Researcher: The target is homogentisate 1,2-dioxygenase from Alphaproteobacteria: MLLAALLLAQTAPCTAMDANLPAPLAGWTSSAPHPGLMLGHATTLDISGYAAMSRTDFTVTEAGMYGVALDQGGWIDVAPKGRASLTSVGHGHGPECSTIRKIVRFALKPGVYTLTLSKLTKAPRVMLIRDGG

The starting antibody Fv, numbered sequentially along each chain, is: VH: QVQLVQSGAEVKKPGASVKVSCKASGYTFTLFEIHWVRQAPGQGLEWMGYIEPFLGFTKYAQNFQDRVTMTRDTSISTAYMELSRLRSDDTAVYYCARNILSNGDADFLAYWGQGTTVTVSS VL: DIVMSQSPSSLSASVGDRVTITCKSSQSLYDSEADKDALAWYQQKPGKSPKLLIYWADKLESGVPDRFSGSGSGTDFTLTISSLQPEDFATYYCQQALSGYTFGQGTKLEIK

Modeller: All structures and binding effects here are computed, not measured, and may be mistaken.

Researcher: What happens with VH Y50R and N103P together?

Modeller: VH Y50 lies against target H93 and hydrogen-bonds to it, while VH N103 rests on target W75. Computed binding goes down. No reliable pose emerges, so either the lost ring or proline's constraint on the loop could be responsible.

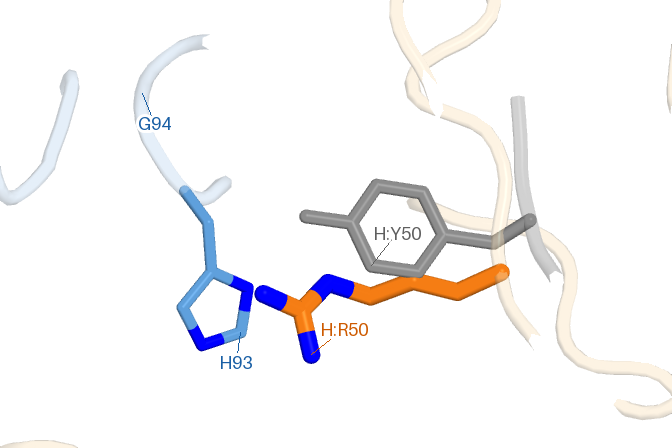
VH Y50R near target H93 and G94, with the old side chain gray, the new one orange and target residues blue. Here and below, any dashes link polar atoms that lie close in one sampled model; the text goes by what most predictions agree on, which may be fewer bonds.

Researcher: And VH E33V with F57Y?

Modeller: VH E33 hydrogen-bonds to the backbone and side chain of target H93, and VH F57 covers target P22, H93, G94 and P95. The pair is computed to be unfavorable. The pose is uncertain. Valine cannot make glutamate's hydrogen bonds, but this design does not separate the two swaps.

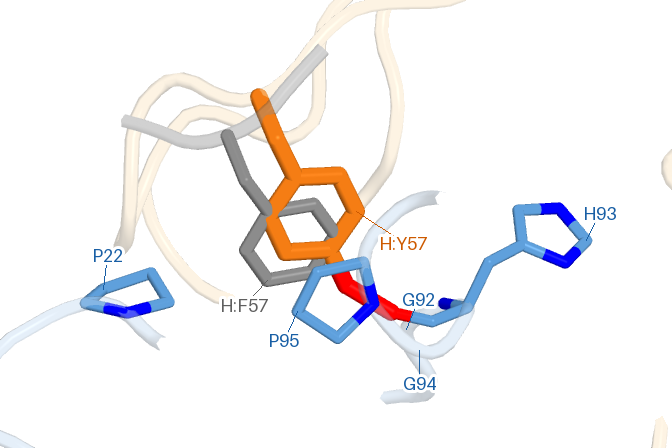
VH F57Y beside target P22 and G92 through P95.

Researcher: What about VH F57I alone?

Modeller: It replaces that same CDR-H2 ring over target P22 and H93 through P95. Predicted affinity falls. There is no dependable structure, though a branched side chain probably covers this stretch less well than a flat ring.

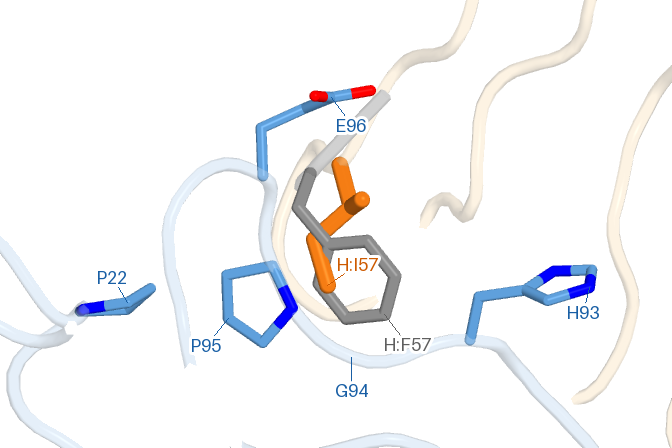
VH F57I with target P22 and H93 through E96.

Researcher: How does VH L55V fare?

Modeller: VH L55, also in CDR-H2, sits against P24 and L25 in a target helix. The design is predicted to bind more weakly, leaving the start as the running best. Valine's placement is unclear, but it may be too short for this nonpolar patch.

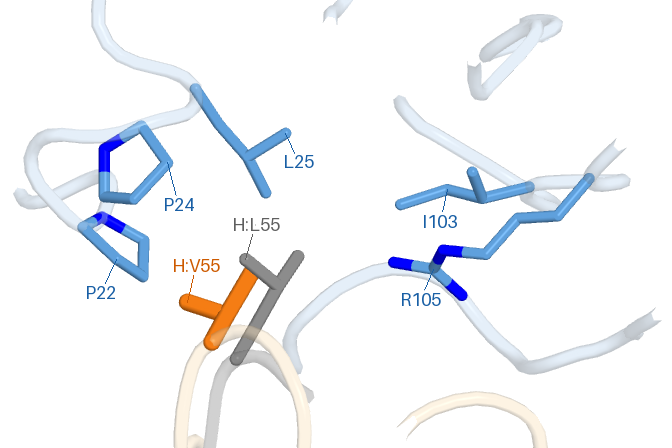
VH L55V near target P22, P24 and L25.

Researcher: What does VH N103Q do?

Modeller: The asparagine, in CDR-H3, leans on target W75. Computed binding goes up, and this becomes the running best. Glutamine contacts target W75, I76 and V104 and hydrogen-bonds to the I76 backbone, while its own backbone bonds to target H91 and K102. The extra methylene seems to bring the amide within reach of the strand, outweighing a lost hydrogen bond from VH D107 to target H93.

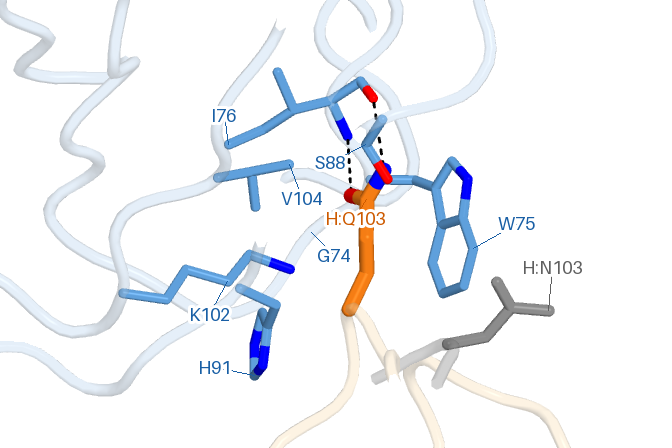
VH N103Q among target W75, I76, H91, K102 and V104, with the old binder laid onto the new pose.

Researcher: From there, what about VH Q103V?

Modeller: That removes the glutamine spanning target W75, I76 and V104. Predicted affinity falls sharply. No trustworthy pose results, but valine lacks both the length and the amide, which likely costs the packing and the bond to target I76.

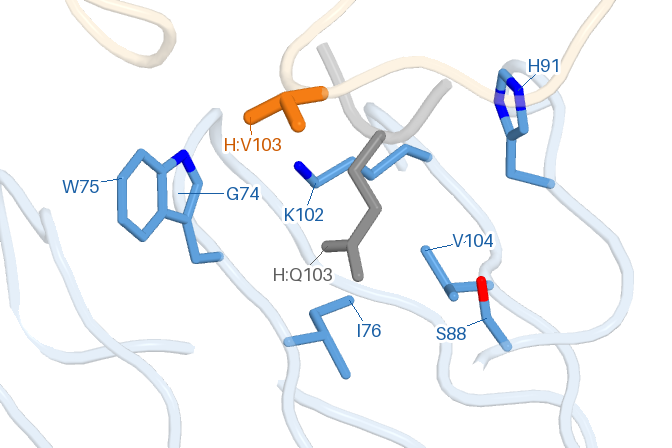
VH Q103V near target W75, I76 and V104.

Researcher: Suppose VH E52N and F57Y come together?

Modeller: VH E52 forms a salt bridge with target R105, and VH F57 lies over target H93, G94 and P95. This design is predicted to bind far more tightly, and both swaps carry forward.

Tyrosine keeps the ring contacts and adds a hydrogen bond to the target H93 backbone. VH N52 gives up the salt bridge and only grazes H93. Elsewhere, the VH T30 backbone bonds to target R105, the VH L31 backbone bonds to that of target H91, and VH F54 meets target I129. The loops may be settling more snugly, though neither swap can take sole credit. Since F57Y is compatible with a gain here, VH E33V looks the likelier cause of the earlier loss.

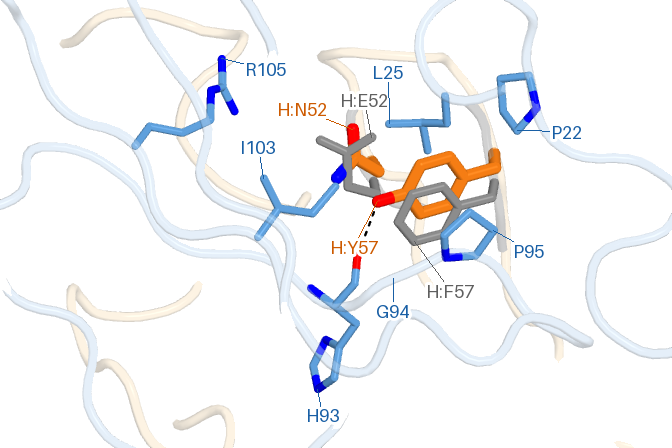
VH F57Y and E52N with target H93, G94, P95 and R105.

Researcher: What comes of VH L101Y?

Modeller: This CDR-H3 leucine touches target V89 and G90. Computed binding is essentially unchanged, so the running best keeps leucine. The tyrosine's backbone hydrogen-bonds to target H91, but the leucine's packing goes, as does a salt bridge from VL E33 to target K102. Gains and losses may cancel.

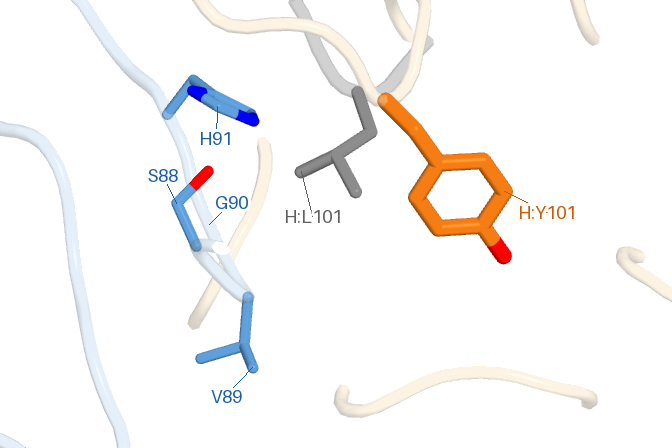
VH L101Y beside target S88 through H91.

Researcher: And VH L31A?

Modeller: VH L31, in CDR-H1, contacts target M65, V89 and R105, besides its backbone bond to H91. Predicted affinity holds about level, and the swap is not kept. Alanine retains the backbone bond, while VH T28 meets target M65 and VH F32 meets target V89 and G90. These neighbours may compensate for the smaller side chain and for two lost links, VH T30 to target R105 and VL E33 to target K102.

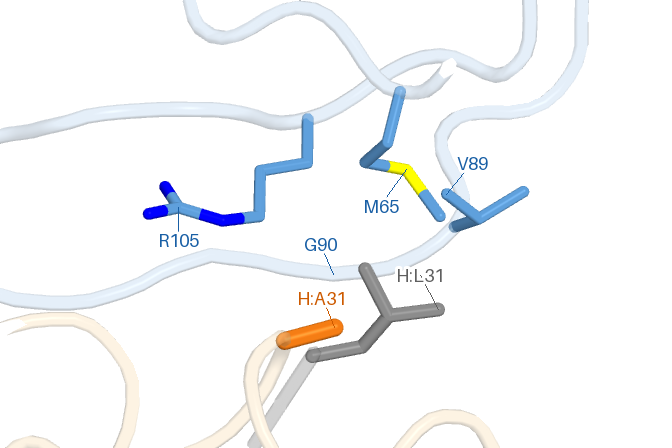
VH L31A near target M65, V89, G90 and R105.

Researcher: What is the effect of VH G104A?

Modeller: The glycine, in CDR-H3, only brushes target W75. The swap is predicted to stabilize the complex and joins the running best. Alanine makes just glancing contact with target W75 and H91, so contacts do not explain the gain. It may restrict the loop's flexibility beside VH Q103.

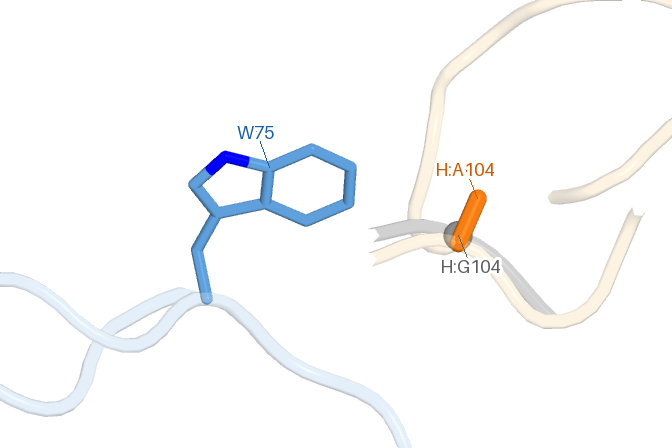
VH G104A next to target W75.

Researcher: How about VH L55W?

Modeller: The leucine now nestles against target P22, P24 and L25. Computed binding goes down steeply. Tryptophan keeps those partners and reaches target I103, and VH Q65 picks up target T11. However, VH L31 loses its backbone bond to target H91, VH E33 leaves target G92, and VH F54 leaves target I129. The bulky ring probably shifts the binder out of register.

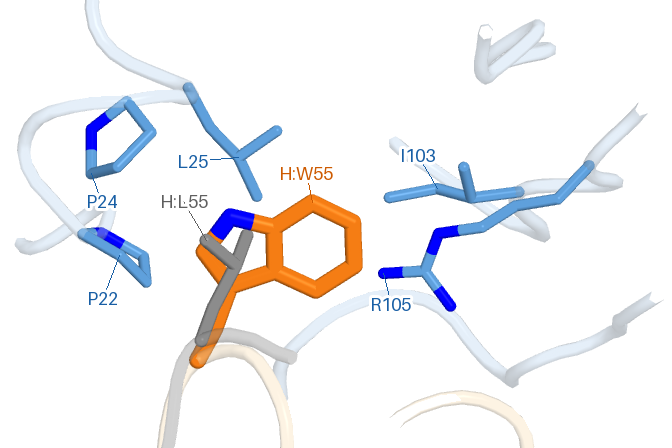
VH L55W among target P22, P24, L25 and I103.

Researcher: And VH L55Q?

Modeller: It replaces the same leucine on target P22, P24 and L25, and is computed to be strongly unfavorable. Glutamine still touches them, but the links from VH T30 to target R105 and VH F54 to target I129 disappear. A polar amide likely suits this greasy patch poorly. Taken with valine and tryptophan, it suggests that both leucine's size and its nonpolar character matter.

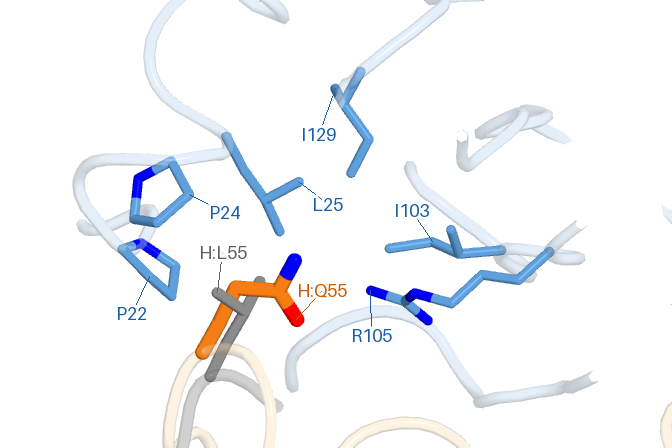
VH L55Q with target P22, P24, L25, R105 and I129.

Researcher: What does VH Y50L give?

Modeller: In the running best, this CDR-H2 tyrosine presses against target H93. The design is predicted to bind much more weakly. Leucine hardly reaches the histidine, suggesting that a broad aromatic face is needed. That would also fit the earlier design containing VH Y50R.

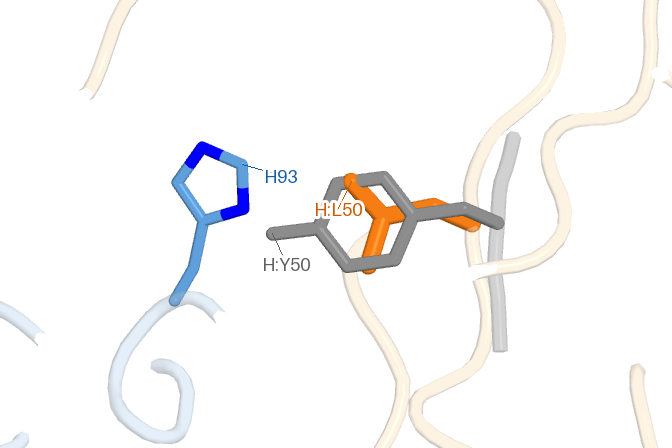
VH Y50L beside target H93.

Researcher: What happens with VH L31W?

Modeller: The leucine rests on target M65, V89 and R105 and bonds to H91 backbone to backbone. Predicted affinity falls. Tryptophan keeps all of these except R105, which also loses its hydrogen bond with VH T30. Since alanine is tolerated, excess bulk near that arginine seems the likely problem.

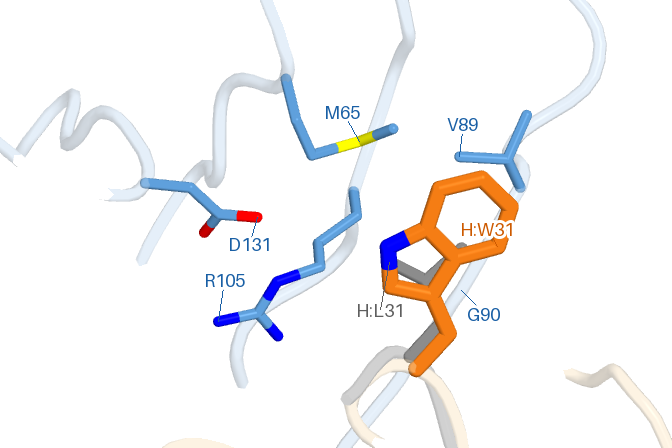
VH L31W near target M65, V89 and R105.

Researcher: And VH N99K?

Modeller: This CDR-H3 asparagine is only just in contact with target H91. The swap is computed to be favorable and enters the running best. Lysine hydrogen-bonds to H91, probably thanks to its longer reach. VH F32 also gains target V89 and G90, and VH K59 forms a salt bridge with target E96. In exchange, VH L101 leaves target G90, and the backbones of VH S102 and D105 lose their bonds to target H91 and H93, respectively. The gain may reflect this whole rearrangement.

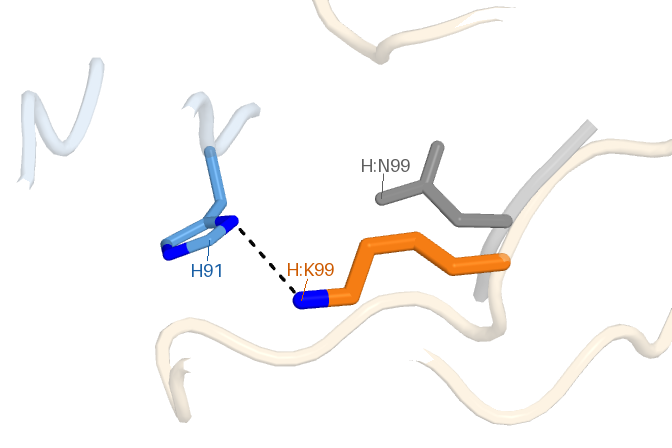
VH N99K next to target H91.

Researcher: How does VL A34S fare?

Modeller: The alanine, in CDR-L1, skims target K119. Computed binding stays about the same, so alanine remains. Serine is similarly marginal there, and its hydroxyl apparently finds no useful partner.

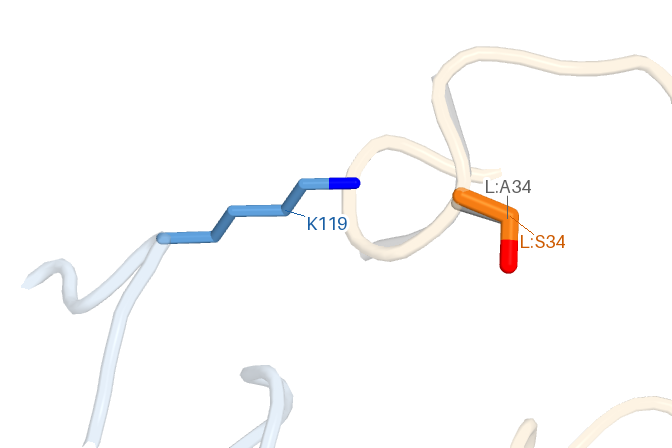
VL A34S beside target K119.

Researcher: Which design is best overall?

Modeller: The one carrying VH E52N, F57Y, N99K, N103Q and G104A. It has a confidently modelled interface and is predicted to bind far more tightly than the start.

Its sequence is: VH: QVQLVQSGAEVKKPGASVKVSCKASGYTFTLFEIHWVRQAPGQGLEWMGYINPFLGYTKYAQNFQDRVTMTRDTSISTAYMELSRLRSDDTAVYYCARKILSQADADFLAYWGQGTTVTVSS VL: DIVMSQSPSSLSASVGDRVTITCKSSQSLYDSEADKDALAWYQQKPGKSPKLLIYWADKLESGVPDRFSGSGSGTDFTLTISSLQPEDFATYYCQQALSGYTFGQGTKLEIK

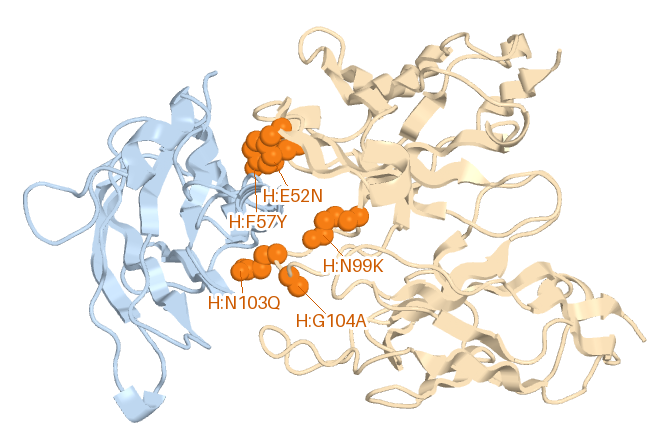
The whole final complex, with the target pale blue, the binder pale orange and side chains that differ from the start as orange spheres.

Researcher: What does this target want from a binder?

Modeller: The predictions favor surrounding target H91 and H93. That means aromatic rings at VH 50 and 57, with tyrosine at 57 paired with asparagine at 52, and hydrogen-bonding partners at VH E33, K99, D105 and D107. To either side, they favor leucine at VH 55 for target P22, P24 and L25, and glutamine at VH 103 to reach the target I76 backbone, followed by alanine at VH 104. VH F54 adds packing, while VH K59 and VL E33 pair with target E96 and K102.

VH 101 and VL 34 tolerate the swaps tried, and VH 31 accepts alanine. The predictions argue against tryptophan at VH 31 or 55, a shorter or polar residue at VH 55, valine at VH 103, and an aliphatic side chain in place of either ring beside target H93.